The target is prefoldin subunit beta from Methanobrevibacter smithii.

Target sequence: MEIPENIQHQLNQFQQLQQQAQAVTMQIQNVEVQIQESETALEELNKTDENAEVFKQAGNLLIKVDYAQAVEDMNEKLETLKLRKQTMARQEERVMKKLEEMQTNIQAAMQGLQGE

Starting minibinder sequence: SPRDEHARAMAELRAQTASLAPAQRKAVLLVGDLVFRRLQAAGVALRDVTLDVDPERATIIVRLRDGKKVVAVVIPPDGSDDYWVIVKVETDD

Here is the predicted structure of the unmutated complex.
């Protein structure tokens, strides 16, 4: 039994949106790992006294940076990561809502075929 | 020779970091090179130190015979593939 072309098109679109949802969810997980790593690093930096040296890697070089500047830059990075996570969470919510709507529409269309 | 000792220490560092992602391993190797060169400049023979790497935390610990240790922590990149490195000297507990 052949599935009508319009339903097959909707099924293809649903599959594409599922892949998009997976990608967004993975991106959120990656950002969360980066947040946790950055929080751990900031804790380590905050335990550090004047005897510690902080460097930033630039390509193949280690460039010594001021401790207070490193703390400020690290806090800025952490804030930026948290904002990215919020933006991605909104994108995930939108994609999941669209998936739910499409699933409902496809199920209704498939039930209409069986009722005939 | 100091050159040979440095090469051996770097080989050990490479062996202990084989599981790291390439960019992170590069950062760890850079800071390891810095630490080894500074220890040699301070008169420490690298054959007398013990190297430990925690790959899950990307942390290098170089333990000296006098109970001191040099700890280098490699912090993940900020989207520019650059890493932050903290190098500190501690006393072994």
């Amino acid at each position: 039994m052949e599935i009508p072309e319009n339903i097959q098109h909707q099924l293809n679109q649903f599959q594409q949106l599922q892949q998009q949802a997976q990608a967004v969810t993975m991106q959120i997980q990656n950002v969360e790992v980066q947040i946790q790593e950055s929080e751990t690093a900031l804790e380590e930096l905050n335990k550090t006294d004047e005897n510690a040296e902080v460097f930033k890697q630039a390509g193949n070089l280690l460039i010594k940076v001021d401790y207070a500047q490193a703390v400020e830059d690290m806090n800025e990075k952490l804030e930026t990561l948290k904002l990215r996570k919020q933006t991605m969470a909104r994108q995930e919510e939108r994609v999941m809502k669209k998936l739910e709507e499409m699933q409902t529409n496809i199920q209704a269309a498939m039930q209409g075929l069986q009722g005939e | 020779s100091p050159r040979d000792e440095h090469a051996r220490a770097m080989a050990e560092l490479r062996a202990q970091t084989a599981s790291l992602a390439p960019a992170q391993r590069k950062a760890v190797l850079l800071v390891g090179d810095l630490v080894f060169r500074r220890l040699q400049a301070a008169g420490v023979a690298l054959r007398d130190v013990t190297l430990d790497v925690d790959p899950e935390r990307a942390t290098i610990i170089v333990r000296l015979r006098d109970g001191k240790k040099v700890v280098a922590v490699v912090i993940p990149p900020d989207g520019s593939d650059d890493y932050w490195v903290i190098v500190k000297v501690e006393t072994d507990d």

All structures and binding changes here are computed by a model rather than measured.

Q: What happens with arginine in place of Lys26 and glutamine in place of Arg38, both in the binder's second helix?

A: The pair is predicted to diminish binding, so the start remains the running best. Arg26 still hydrogen-bonds to target Asn60 but no longer packs against it, Gln38 loses the salt bridge to target Glu53, and the helix loses contact with target Leu62. Neither replacement can be blamed alone.

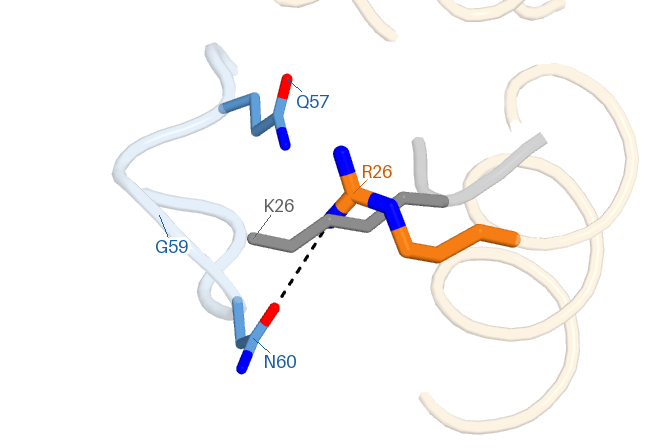
Arginine in place of Lys26 near target Gln57, Gly59 and Asn60, with the old side chain gray, the new one orange and target residues blue. Dashes in these pictures mark polar contacts in a single prediction; the text counts only contacts that most of the models share.

Q: How about glutamine in place of Arg38 with leucine in place of Ile75, in the third strand?

A: Predicted binding is essentially unchanged, and neither is kept. Leu75 still touches target Ala41 and trades Met74 for Glu44 and Leu45. That packing may offset the lost salt bridges to target Glu53 and Glu44.

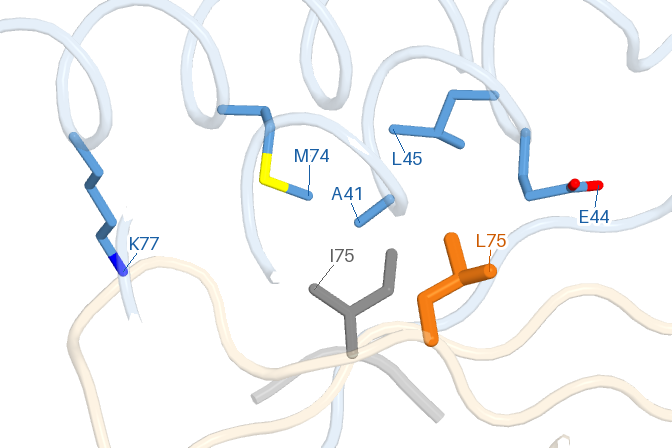
Leucine in place of Ile75, with target Ala41, Glu44, Leu45 and Met74.

Q: A candidate has valine in place of Ile75, leucine in place of Pro76, threonine in place of Pro77 and asparagine in place of Lys88. How does it fare?

A: Modelled binding holds steady, and the running best stands. Val75 loses target Met74, Leu76 only grazes target Glu37, and Thr77 takes over the backbone hydrogen bond to target Lys77. Asn88 gives up the salt bridge to target Glu44, but binder Arg57 forms one, perhaps compensating.

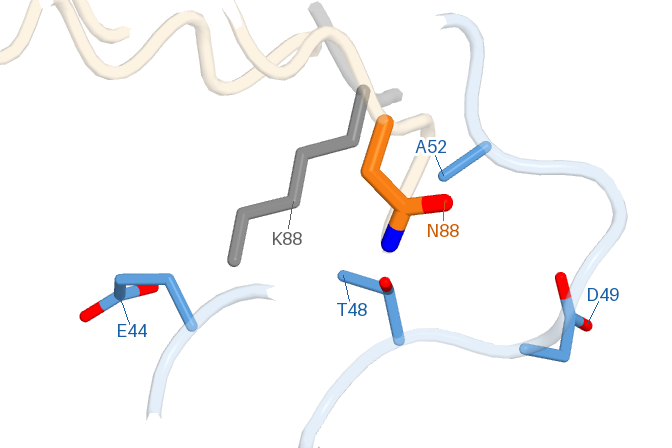
Asparagine in place of Lys88, with target Glu44, Thr48 and Ala52.

Q: What follows from glutamine in place of Arg38, glutamate in place of Asp82, histidine in place of Tyr83 and proline in place of Thr91?

A: Together they are predicted to boost binding slightly, and all four enter the running best. His83, in the fourth strand, keeps the backbone pairing with target Gln57 and adds hydrogen bonding where tyrosine packed. In the preceding loop, Glu82 shifts from target Lys56 to Gln57. Gln38 loses its salt bridge and Pro91 makes no lasting contact, so the gain may arise around target Gln57.

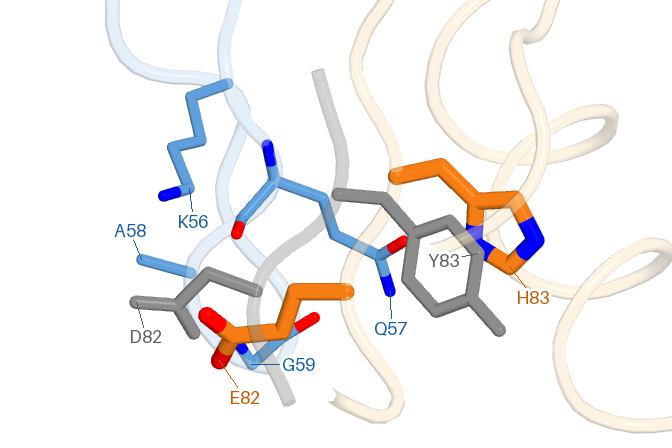
Histidine in place of Tyr83 and glutamate in place of Asp82, with target Lys56 and Gln57.

Q: What about leucine in place of Ile75 with glycine in place of the loop residue Asp81?

A: This candidate is predicted to boost binding and becomes the running best. Where isoleucine touched only target Ala41, leucine also reaches Glu44, while Gly81 has no stable target contact. Binder Asp78 gains a salt bridge to target Lys56. Leucine brought no gain in its earlier pairing, so glycine's flexibility or the changed background may matter.

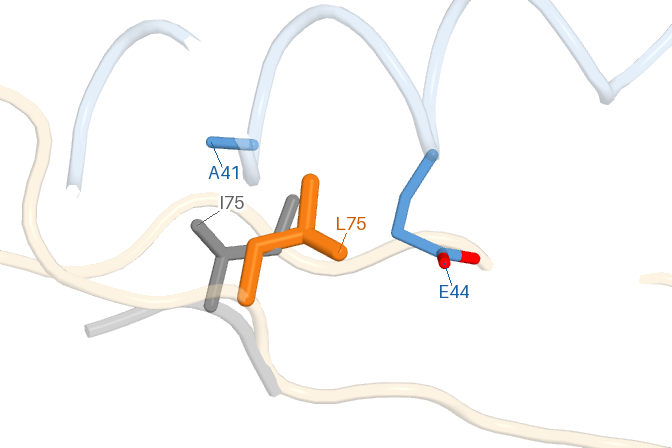
Leucine in place of Ile75, with target Ala41 and Glu44.

Q: How does that loop respond to glutamine in place of both Asp78 and Glu82?

A: Predicted binding hardly moves, and both acids stay. Gln78 exchanges the salt bridge to target Lys56 for hydrogen bonds to target Ser38 and Lys77. Gln82 bonds to the target backbone at Gln57 instead of Gly59. Neutral polar groups apparently serve about as well here.

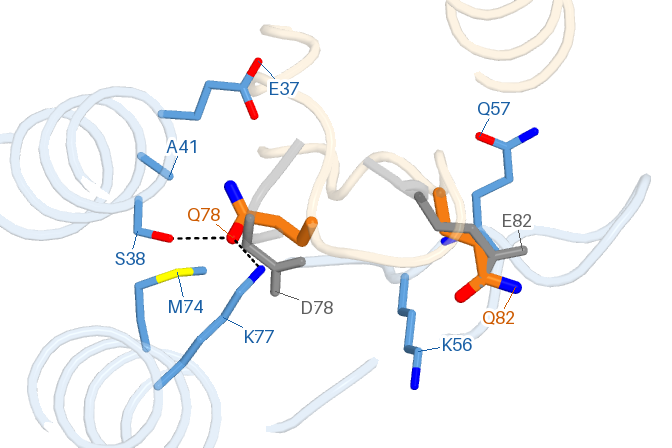
Glutamine in place of Asp78 and Glu82, with target Ser38, Lys56, Gln57 and Lys77.

Q: Consider asparagine in place of Lys26, tyrosine in place of Asp78, asparagine in place of His83 and methionine in place of Trp84. What results?

A: Computed binding is about the same, and nothing is carried forward. Asn26 and Tyr78 disengage from the target, while Asn83 preserves backbone pairing with target Gln57. Trp84 lay against target Val54, Lys56, Val65, Ala70, Asp73 and Met74, whereas methionine retains only Ala70. The contacts do not explain why these losses cost so little.

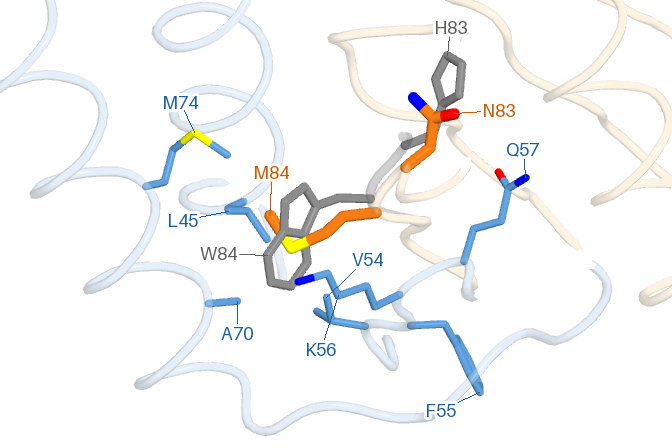
Methionine in place of Trp84 and asparagine in place of His83, with target Val54, Gln57, Ala70 and Met74.

Q: What do isoleucine in place of Trp84 and threonine in place of Lys88 do to the fourth strand?

A: They are predicted to diminish binding and are dropped. Ile84 merely brushes the largely hydrophobic patch that tryptophan covered, while Thr88 rests on target Ala52, which lysine scarcely reached. Since the methionine candidate was tolerated, isoleucine's branching near the backbone may matter more than its size, though its effect is not isolated.

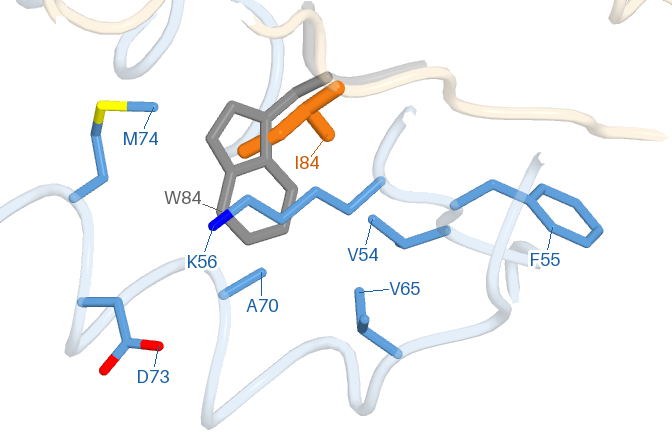
Isoleucine in place of Trp84, with target Val54, Phe55 and Met74.

Q: And glutamine in place of Leu34 with aspartate in place of Glu82?

A: The model predicts diminished binding, so the running best stays. Binder Leu34 nestled against target Phe55 and Leu62, but glutamine keeps only Leu62. The shorter Asp82 loses a hydrogen bond to the backbone of target Gly59. A polar amide is plausibly a poor cover for that hydrophobic face, although either replacement could contribute.

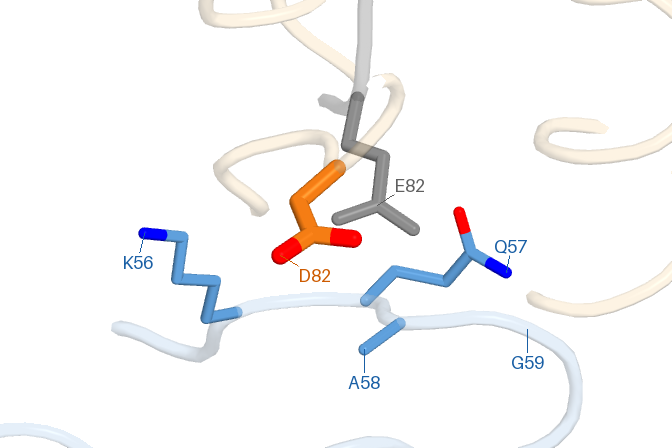
Aspartate in place of Glu82, with target Lys56, Gln57, Ala58 and Gly59.

Q: What is the effect of threonine in place of both Pro76 and Ile86?

A: This pair is predicted to diminish binding and is set aside. Thr76 hydrogen-bonds to the backbone of target Glu37 but loses Thr40 and Ala41. Ile86 pressed against target Glu44, Leu45 and Thr48, a surface the smaller, polar threonine only skims. Thinner packing along this target helix is the likely cost.

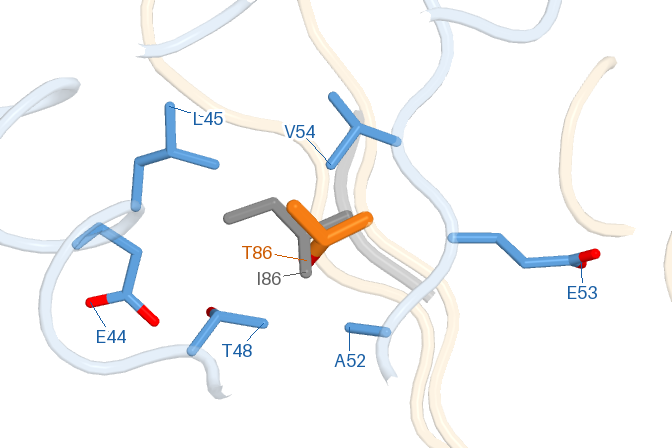
Threonine in place of Ile86, with target Glu44, Leu45 and Thr48.

Q: How does the binder fare with isoleucine in place of Pro77 and leucine in place of Trp84?

A: A boost in binding is predicted, and both join the running best. In the loop, Ile77 makes a backbone hydrogen bond to target Ser38, whereas proline touched Glu37. Leu84 gives up most of tryptophan's contacts but keeps target Val54 and reaches Leu45. Fit may count for more than bulk here, though the loop change could also be responsible.

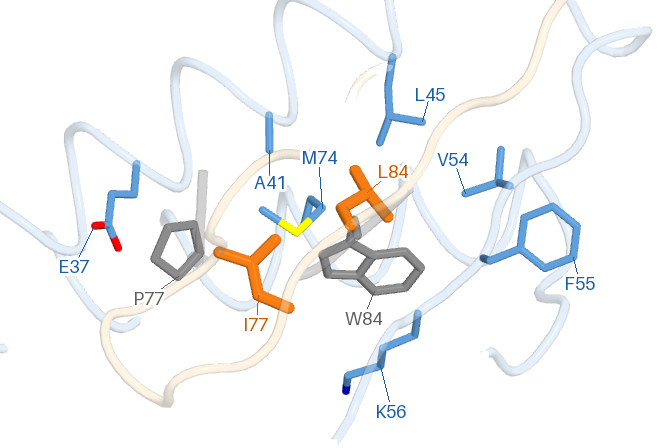
Leucine in place of Trp84 and isoleucine in place of Pro77, with target Glu37, Leu45 and Val54.

Q: What comes of tyrosine in place of His83 and arginine in place of Lys88?

A: Binding is predicted to stay level, and neither is retained. Tyr83 keeps backbone pairing with target Gln57 but swaps histidine's extra hydrogen bonding for packing. Arg88 gains a salt bridge to target Glu44 while binder Glu82 loses one to target Lys56, possibly an even trade.

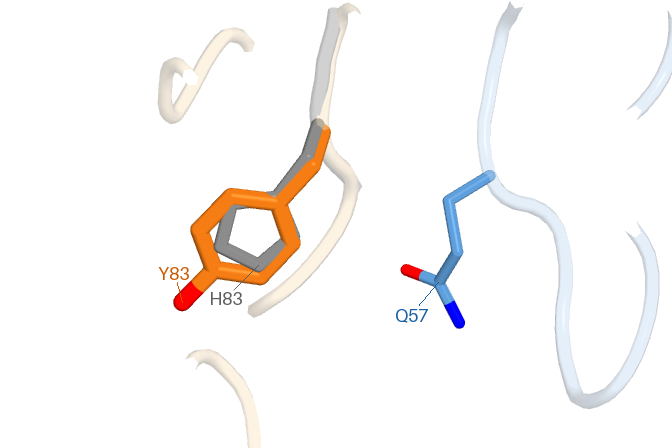
Tyrosine in place of His83, with target Gln57.

Q: What if tyrosine in place of His83 and arginine in place of Lys88 come with arginine in place of Ala15 and proline in place of Val73?

A: No clear change in binding is predicted, and the running best holds. Tyr83 and Arg88 behave as before. Arg15, in the first helix, stays off the interface, and Pro73, in the third strand, loosens valine's contact with target Glu44 at little apparent cost.

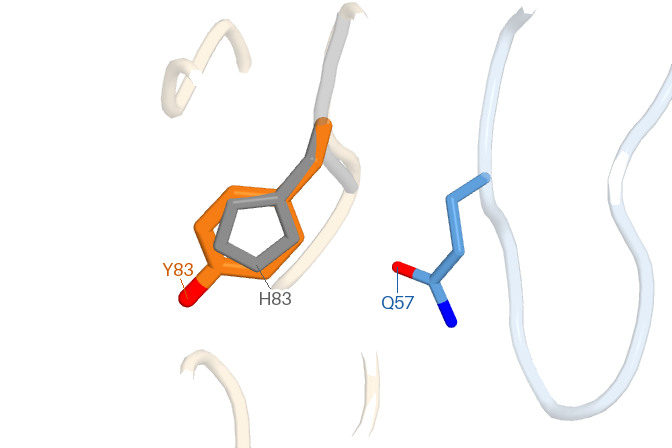
Tyrosine in place of His83 in this candidate, beside target Gln57.

Q: What about tyrosine in place of Ile86 and arginine in place of Val87?

A: These are predicted to diminish binding sharply and are not kept. Ile86 sat against target Glu44, Leu45 and Thr48, while Val87 paired with the backbone of target Glu53 and touched Phe55. The model cannot place this candidate reliably, so its contacts are unknown. Added bulk and charge may disrupt the strand pairing.

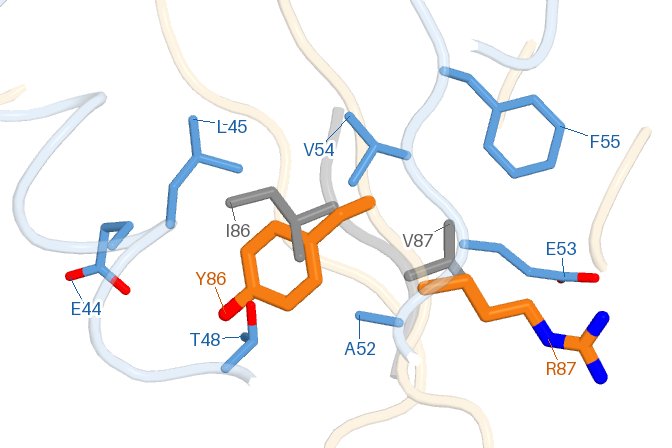
Tyrosine in place of Ile86 and arginine in place of Val87, with target Leu45, Thr48, Glu53 and Phe55.

Q: How do arginine in place of Lys26 and aspartate in place of Glu82 perform together?

A: Predicted binding is much the same, so neither is adopted. Arg26 leaves target Asn60 for Gly59, and Asp82 keeps target Ala58 but loses the salt bridge to Lys56. This tolerance hints that the earlier loss involving Asp82 owed more to replacing binder Leu34.

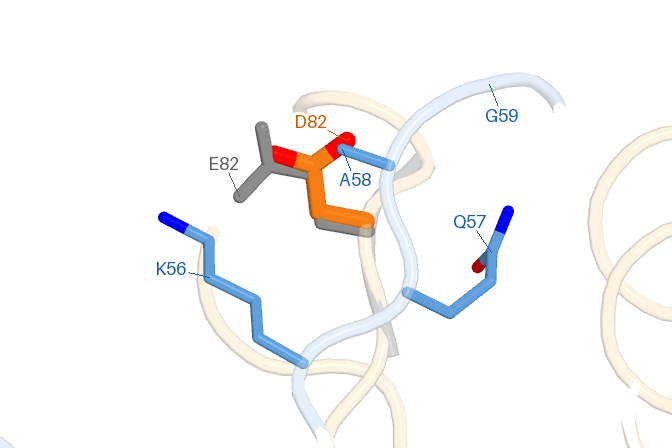
Aspartate in place of Glu82, with target Lys56 and Ala58.

The overall best design is: SPRDEHARAMAELRAQTASLAPAQRKAVLLVGDLVFRQLQAAGVALRDVTLDVDPERATIIVRLRDGKKVVAVVLPIDGSGEHLVIVKVEPDD

It carries Gln38, Leu75, Ile77, Gly81, Glu82, His83, Leu84 and Pro91. Together these replacements are predicted to boost binding greatly over the start, with moderate confidence in the modelled interface.

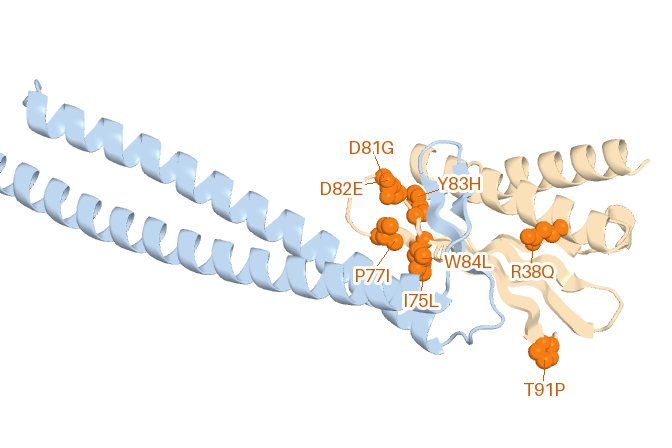
The final complex, with the target pale blue, the binder pale orange and side chains that differ from the start as orange spheres.

The predictions favor a binder strand whose positions 83, 85 and 87 pair with the backbone of target Gln57, Phe55 and Glu53, supported by medium-sized hydrophobic side chains. Binder Leu75, Leu84 and Ile86 cover target Ala41, Leu45 and Val54, while binder Leu30, Val31, Leu34, Val85 and Val87 cover target Phe55 and Leu62. Binder positions 78, 82, 83 and 88 accept varied polar residues, and no single salt bridge appears essential.

Although each was tried only alongside another replacement, the predictions argue against a polar residue at binder position 34, threonine at 76 and 86, isoleucine at 84 and, most strongly, a bulky aromatic at 86 combined with a charge at 87.